Biochemist: The target is a DUF4198 domain-containing protein from Methanothrix, with this sequence: MRHEFEESADLTKMVVGHELWLGQAKQEGDQREVSLLFGHNMRTDGVLNPARVKPLIYRPDGNTIQPTMSSESDRYRLRFPFAGDGCYTAIVDLVPIVVSQNSEGYHIGPKFQFKDVTYSGAIISMAKRIMPLGNDQLELKDPMHGIFEIVPSEARFRKGEDAEMRVFYEGRPLAGAELRVVSEKEGKEMAQIKTDDNGWAKTPMTEDGDWMFLAKHRDPTKKVNEEFDMTNFVTTLVMEVQ

The starting design is a 71-residue minibinder: MKRAEILYIFHKQKVDVVEAEDVDKALESLRKKYKGEYFSVAVFSPDGSAVYIDFYPDGSKTETRVENLLL

Structure prediction before any mutation:
Amino acid sequence: MRHEFEESADLTKMVVGHELWLGQAKQEGDQREVSLLFGHNMRTDGVLNPARVKPLIYRPDGNTIQPTMSSESDRYRLRFPFAGDGCYTAIVDLVPIVVSQNSEGYHIGPKFQFKDVTYSGAIISMAKRIMPLGNDQLELKDPMHGIFEIVPSEARFRKGEDAEMRVFYEGRPLAGAELRVVSEKEGKEMAQIKTDDNGWAKTPMTEDGDWMFLAKHRDPTKKVNEEFDMTNFVTTLVMEVQ
Amino acid sequence: MKRAEILYIFHKQKVDVVEAEDVDKALESLRKKYKGEYFSVAVFSPDGSAVYIDFYPDGSKTETRVENLLL
Repeated sequence: MRHEFEESADLTKMVVGHELWLGQAKQEGDQREVSLLFGHNMRTDGVLNPARVKPLIYRPDGNTIQPTMSSESDRYRLRFPFAGDGCYTAIVDLVPIVVSQNSEGYHIGPKFQFKDVTYSGAIISMAKRIMPLGNDQLELKDPMHGIFEIVPSEARFRKGEDAEMRVFYEGRPLAGAELRVVSEKEGKEMAQIKTDDNGWAKTPMTEDGDWMFLAKHRDPTKKVNEEFDMTNFVTTLVMEVQ
Repeated sequence: MKRAEILYIFHKQKVDVVEAEDVDKALESLRKKYKGEYFSVAVFSPDGSAVYIDFYPDGSKTETRVENLLL
């Protein structure tokens, strides 16, 4: 019986403590693969409902490929053919959910379905991975896919250097956005940083391997009266630090 | 009172949320507005179910229904 999502996480954990990211990239012949993972601090502890998962691969030329998705006990594998050297971008959008909170905890659904709701919000999530394949890119040209998105300043980050990135909301730089920085190798949060007035943040890359940058944004203008009070956006960027 | 459907409308880098009493009419209006372009809509029903619709530039679409968003 598939209880992993319910047994390893209650709605509180889902709402405030867990994230999704695109990790564990590998090459198998002319196929490339990245995994959609769900958990905390880059440690997986379940999988999401696959019907919510909308994956997409951007090729270096800007055209898109629909990857194939297959399930494993702790991840979804996204596979696509290599289509020449360059910077690929893997994207997953999650279909939104609505969550309501009352004295009994968090519940799935709009506020009218529950008693004495103190908060209700929609949650929109995206995960991104920048994948320079075949050679280095001197300058990244991120496709700017998402509504709420972290954009790195370059296609590769290197151990011993600062990583620099910009946060956008609805196509505009977002000042004061808070990011959590996680190293998979260290298995922990390495920093909490904030974007400046022009939407830029930076942090030192002290280890090689996959790093995740996680940001959240709340927009109270994206609401439906009597249904939910705001929309929450969550976005992750994974980069392999060399 | 009949409760309206909730539509999340995704086009490029923008998202809008609206209520619609007549979803088919709202979707028809959006198809005209975004003719020749990709966009997507998440339709939330009062019963807690959702339908996710991708509209492609060639006029085709795909639908996915989700009845339990967490499981």

Where do they meet?

Structural biologist: The binder's strands lie across the target's P96, A122, I124, I147, F228 and F233, with charged target residues such as K54 and E170 nearby. Its C-terminal tail reaches toward the target's N49, I97 and I108. All structures and binding outcomes here come from computer models, not measurements. Each variant is compared with the template, the best design so far.

Biochemist: What does L to A at position 69 do?

Structural biologist: Computed binding goes down. The tail's L69 rests against the target's I97, which alanine is probably too short to reach, though the variant's placement is uncertain.

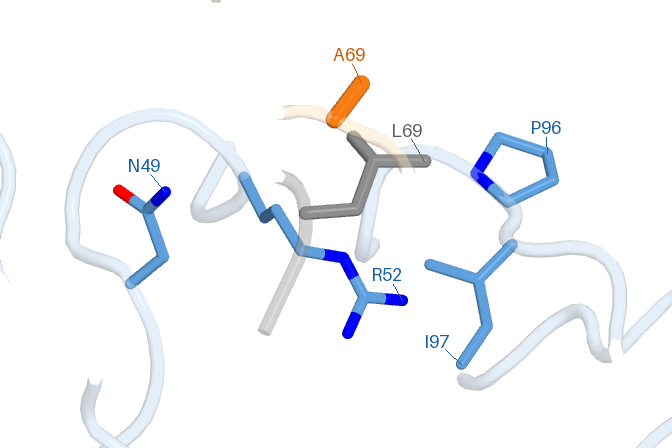
L to A at position 69 near the target's R52 and I97, with the old side chain gray, the new one orange and target residues blue. The close-ups each come from a single predicted structure, whose polar contacts are dashed; the text goes by what most predictions agree on, which may be fewer bonds.

Biochemist: And Y to V at position 8, with F to E at position 10?

Structural biologist: A large predicted loss. In the binder's first strand, Y8 covers the target's A122, I124 and F228 and hydrogen-bonds to its T231, while F10 covers its P96, I124 and I147. No reliable complex emerges. Shrinking one ring and swapping the other for a charge could both disrupt this hydrophobic patch, but their effects can't be separated.

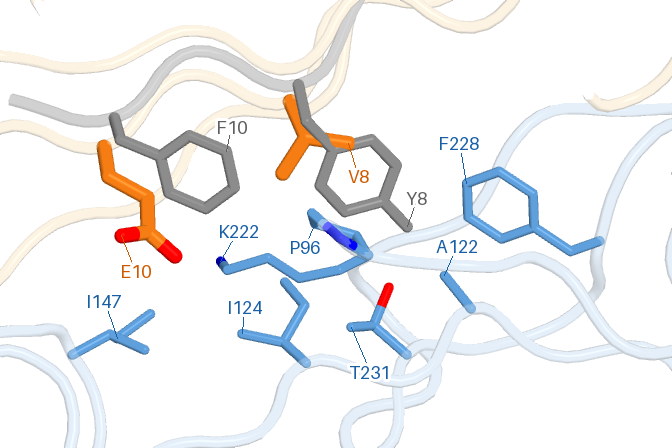
Y to V at position 8 and F to E at position 10, by the target's I124, I147 and F228.

Biochemist: What about K to E at position 14?

Structural biologist: It ranks worse, with no dependable pose. The binder's K14, in its second strand, only grazes the target's I147 and E170. Glutamate might repel that acidic neighbor.

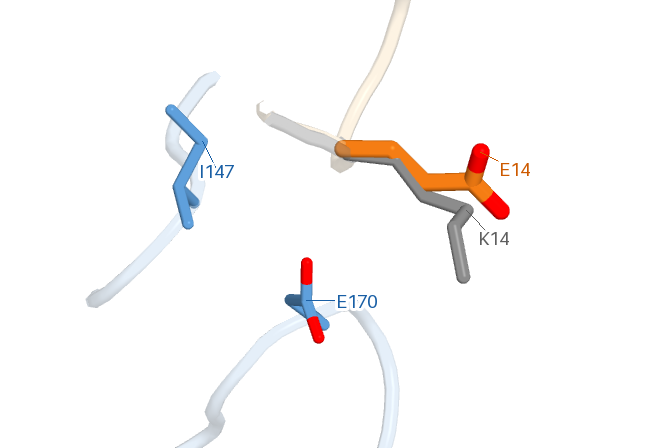
K to E at position 14, overlaid on the template's pose near the target's I147 and E170.

Biochemist: And K to Y at position 14?

Structural biologist: Also a predicted loss, again without a clear pose. Tyrosine is neutral, so repulsion can't explain both results. Both mutations remove a positive charge near the target's E170, which may matter more.

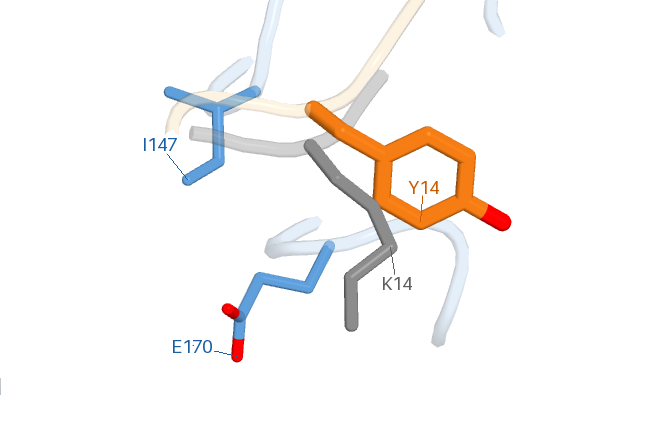
K to Y at position 14, beside the target's I147 and E170.

Biochemist: How does D to H at position 54 fare?

Structural biologist: It is predicted to be damaging. The binder's D54, in its fourth strand, forms a salt bridge with the target's K54. The variant can't be placed reliably, but histidine lacks the negative charge that pairing needs.

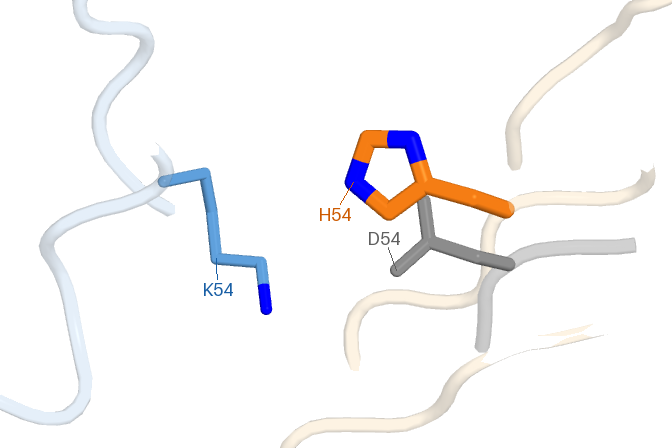
D to H at position 54, beside the target's K54.

Biochemist: What about I to V at position 6, with Q to T at position 13?

Structural biologist: A large predicted gain, and this becomes the template. In the first strand, V6 keeps isoleucine's contacts with the target's V224 and F228 but leaves its E227. In the following loop, Q13 lay against the target's M144 and hydrogen-bonded to its backbone; T13 instead meets the target's E170 and G171. Elsewhere, the binder's Y52 gains contact with the target's K54, while the binder's R3 loses a salt bridge to the target's E227. Smaller side chains may seat the binder better, but neither mutation can be credited alone.

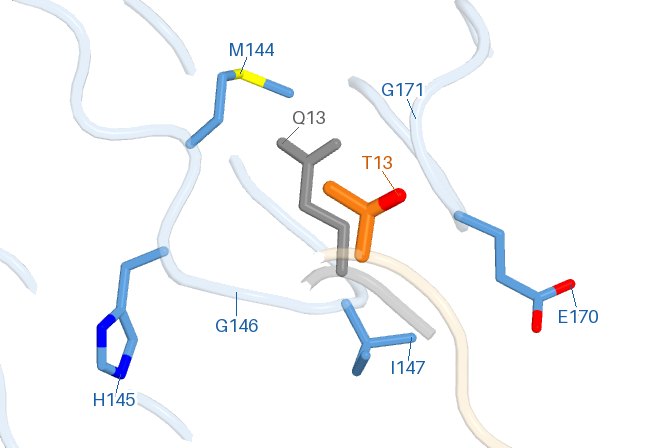
Q to T at position 13, near the target's M144, E170 and G171.

Biochemist: And V to F at position 66?

Structural biologist: Computed binding drops sharply. V66, in the binder's fifth strand, fits against the target's A51 and V95. A ring may be too bulky there, although no trustworthy pose confirms it.

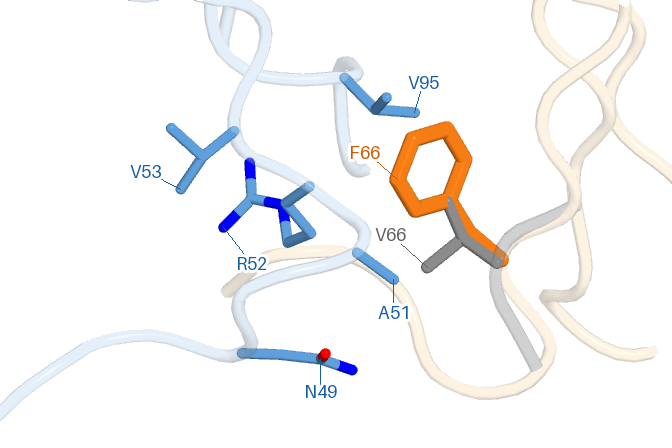
V to F at position 66, overlaid on the template's pose near the target's A51 and V95.

Biochemist: What happens with L to S at position 70?

Structural biologist: It ranks better and is carried forward. Leucine only brushed the target's N49, R52 and I108, whereas serine hydrogen-bonds to that N49. The tail rearranges: the binder's L71 gains backbone hydrogen bonds with the target's N49 and R52. Meanwhile, the binder's N68 loses its bond to the target's N49, and its L69 leaves the target's R52 and I97. The new arrangement probably anchors the tail better.

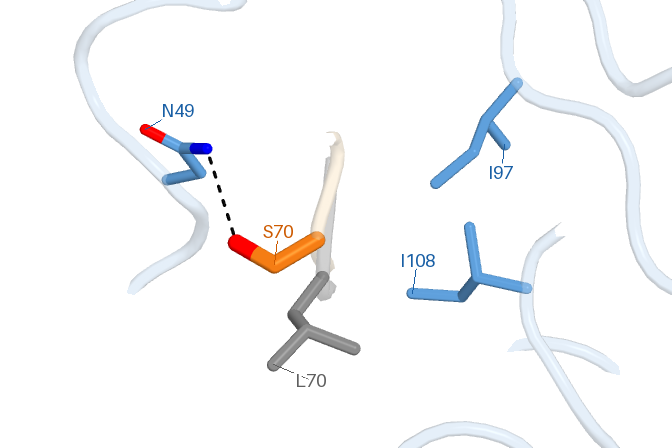
L to S at position 70, by the target's N49 and I108.

Biochemist: And S to N at position 70?

Structural biologist: Computed binding falls. Asparagine only skims the target's N49 and I108, losing serine's hydrogen bond. The tail partly reverts, with the binder's N68 and L69 regaining old contacts and its L71 losing the bond to the target's R52. Polarity alone seems insufficient; serine's short reach may matter.

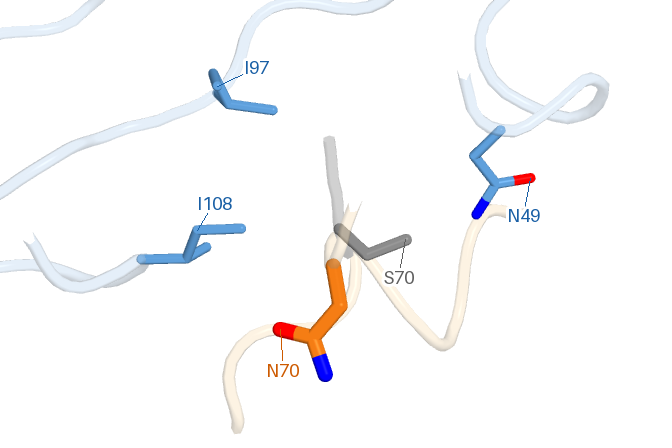
S to N at position 70, by the target's N49 and I108.

Biochemist: What about Y to F at position 8?

Structural biologist: It is predicted to be advantageous and joins the template. Removing the hydroxyl costs the hydrogen bond to the target's T231, but the ring keeps the target's A122, I124 and F228 and adds its P96. The binder's F10 also reaches that proline, and its V15 gains a backbone hydrogen bond with the target's K222. A nonpolar ring apparently settles better into this patch.

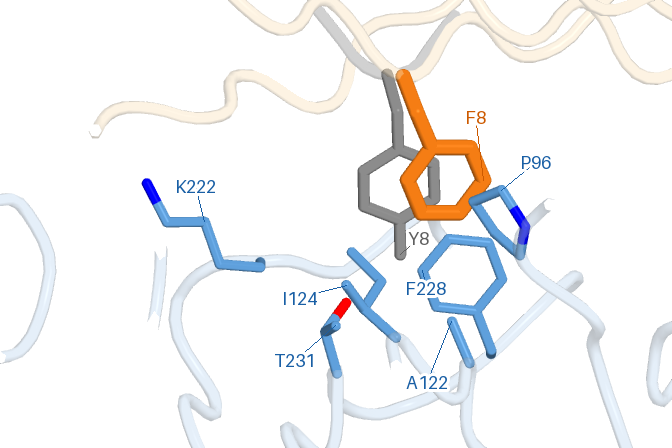
Y to F at position 8, among the target's P96, I124, F228 and T231.

Biochemist: And K to R at position 14, with K to E at position 35?

Structural biologist: The ranking is about the same, so the template stays. Arginine lies against the target's E170 as lysine now does, consistent with a preference for positive charge. Binder position 35, in a loop, makes no lasting target contact either way.

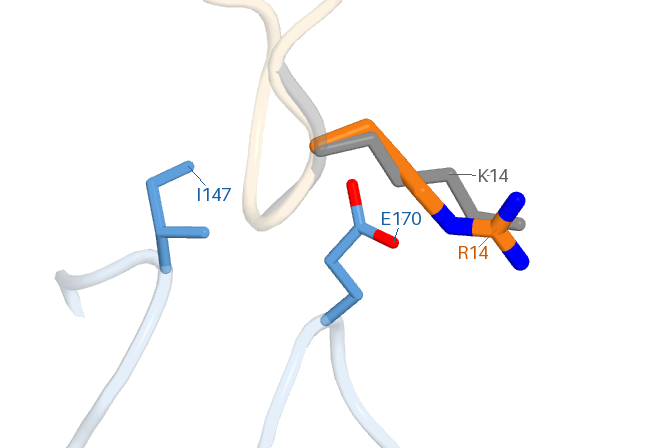
K to R at position 14, beside the target's I147 and E170.

Biochemist: What does R to F at position 65 do?

Structural biologist: It is predicted to be tolerated, without a gain. Neither residue at this fifth-strand position steadily touches the target, which may explain the indifference.

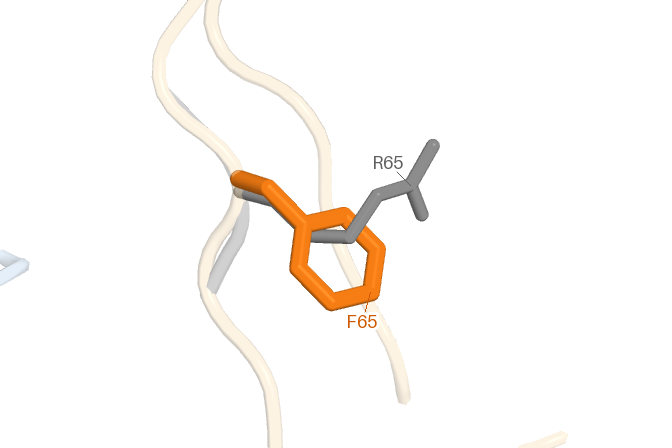
R to F at position 65, with no target residue close enough to draw.

Biochemist: And S to K at position 29?

Structural biologist: It ranks far worse. Neither side chain, in the binder's helix, holds a target contact. Yet the binder's F8 leaves the target's P96, and its V15 and L71 lose backbone bonds to the target's K222 and R52, respectively. Lysine might disturb the binder's fold, but the local contacts offer no explanation.

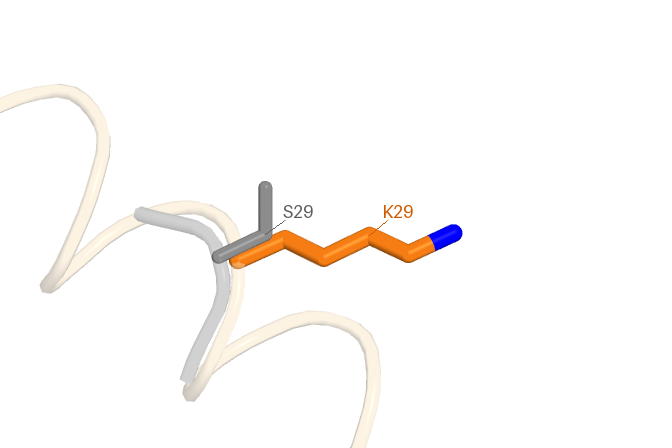
S to K at position 29, with no target residue near enough to show.

Biochemist: What about K to R at position 14, with L to P at position 69?

Structural biologist: Computed binding hardly moves, and neither mutation is kept. Arginine stays loosely near the target's E170. The binder's L69 by now only grazes the target's I108, and proline is similarly peripheral. Leucine probably mattered more before the tail rearranged, when alanine brought a predicted loss.

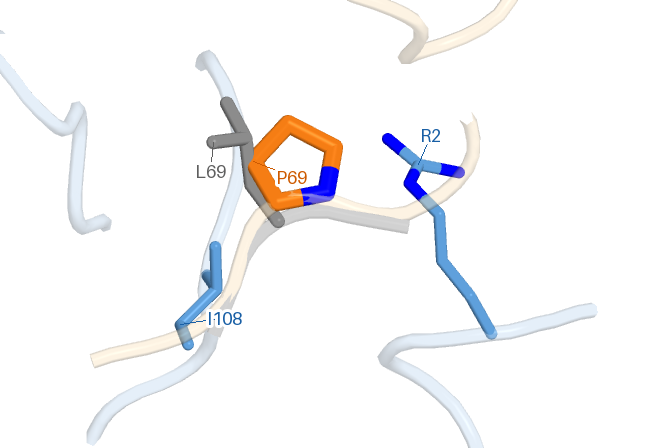
L to P at position 69, near the target's R2 and I108.

Biochemist: And F to P at position 10?

Structural biologist: A large predicted loss, with no convincing pose. Proline can't replace the ring spanning the target's P96, I124 and I147, and its missing backbone NH may also distort the binder's strand.

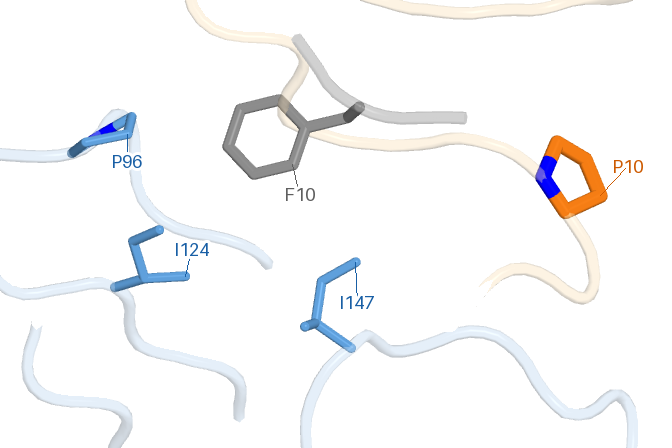
F to P at position 10, overlaid on the template's pose by the target's P96, I124 and I147.

Biochemist: How about T to Y at position 13, with V to Y at position 15?

Structural biologist: The pair ranks about level, leaving the template unchanged. The binder's Y13 still meets the target's E170 and adds a hydrogen bond to the backbone of its P143. The binder's Y15 keeps valine's contacts with the target's I124, I147, K222 and F233, and hydrogen-bonds to its T231. However, the binder's F8 loses the target's I124, perhaps offsetting these additions.

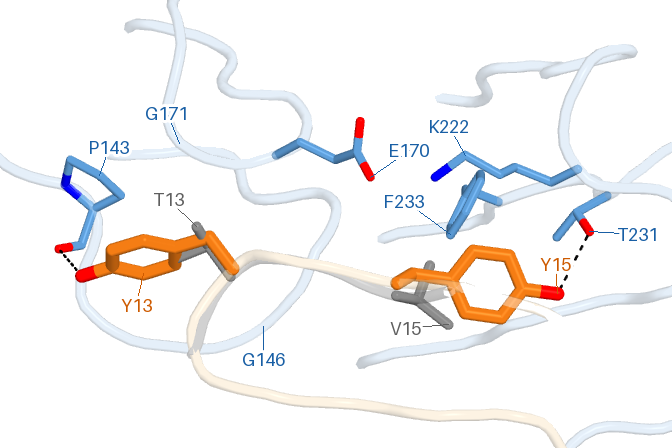
T to Y at position 13 and V to Y at position 15, near the target's P143, E170 and T231.

Biochemist: And Y to A at position 52?

Structural biologist: No real predicted change, so it isn't adopted. In the fourth strand, tyrosine leans on the target's K54 and V95, while alanine scarcely reaches that valine. Those ring contacts appear dispensable.

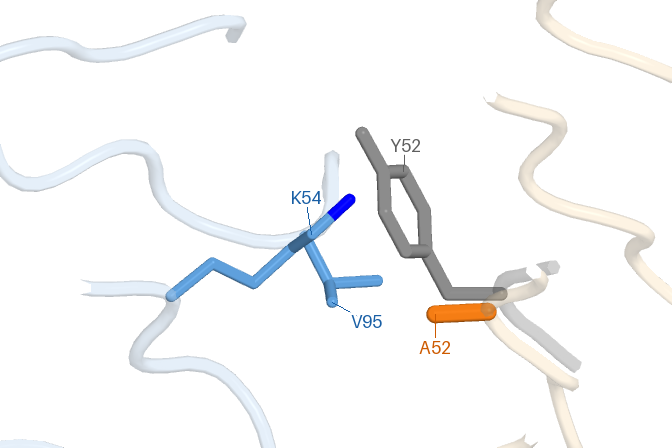
Y to A at position 52, beside the target's K54 and V95.

Biochemist: Which design comes out best?

Structural biologist: The one with I to V at position 6, Y to F at position 8, Q to T at position 13 and L to S at position 70. It ranks far better than the start, with a confidently predicted interface: MKRAEVLFIFHKTKVDVVEAEDVDKALESLRKKYKGEYFSVAVFSPDGSAVYIDFYPDGSKTETRVENLSL

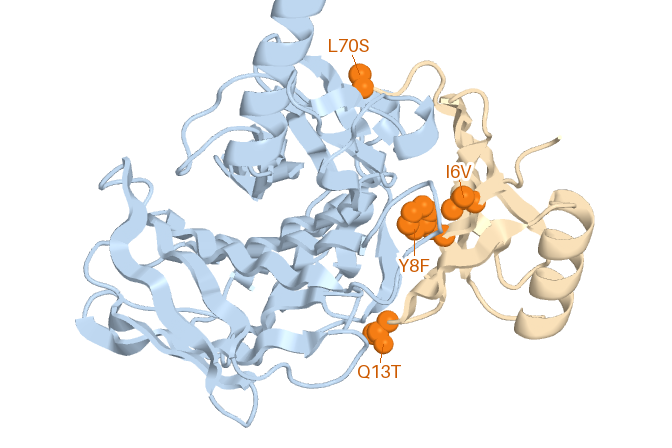
The final complex, with the target pale blue, the binder pale orange and side chains that differ from the start as orange spheres.

Biochemist: So what does this target want from a binder?

Structural biologist: The predictions favor phenylalanines at binder positions 8 and 10, covering the target's hydrophobic patch around P96 and I124, with valine 15 alongside. They favor valine 6 and threonine 13 as a pair, a positive residue at 14 near the target's E170, and aspartate 54 opposite the target's K54. Compact valine suits position 66. Serine 70 bonds to the target's N49 and appears to help leucine 71 settle against the target's L11, M14, V15, I97 and I108.

Binder positions 52 and 65 look permissive. The predictions argue against stripping the central rings, losing the charges at 14 or 54, bulk at 66, asparagine at 70, and lysine at 29, even though that position lies outside the interface.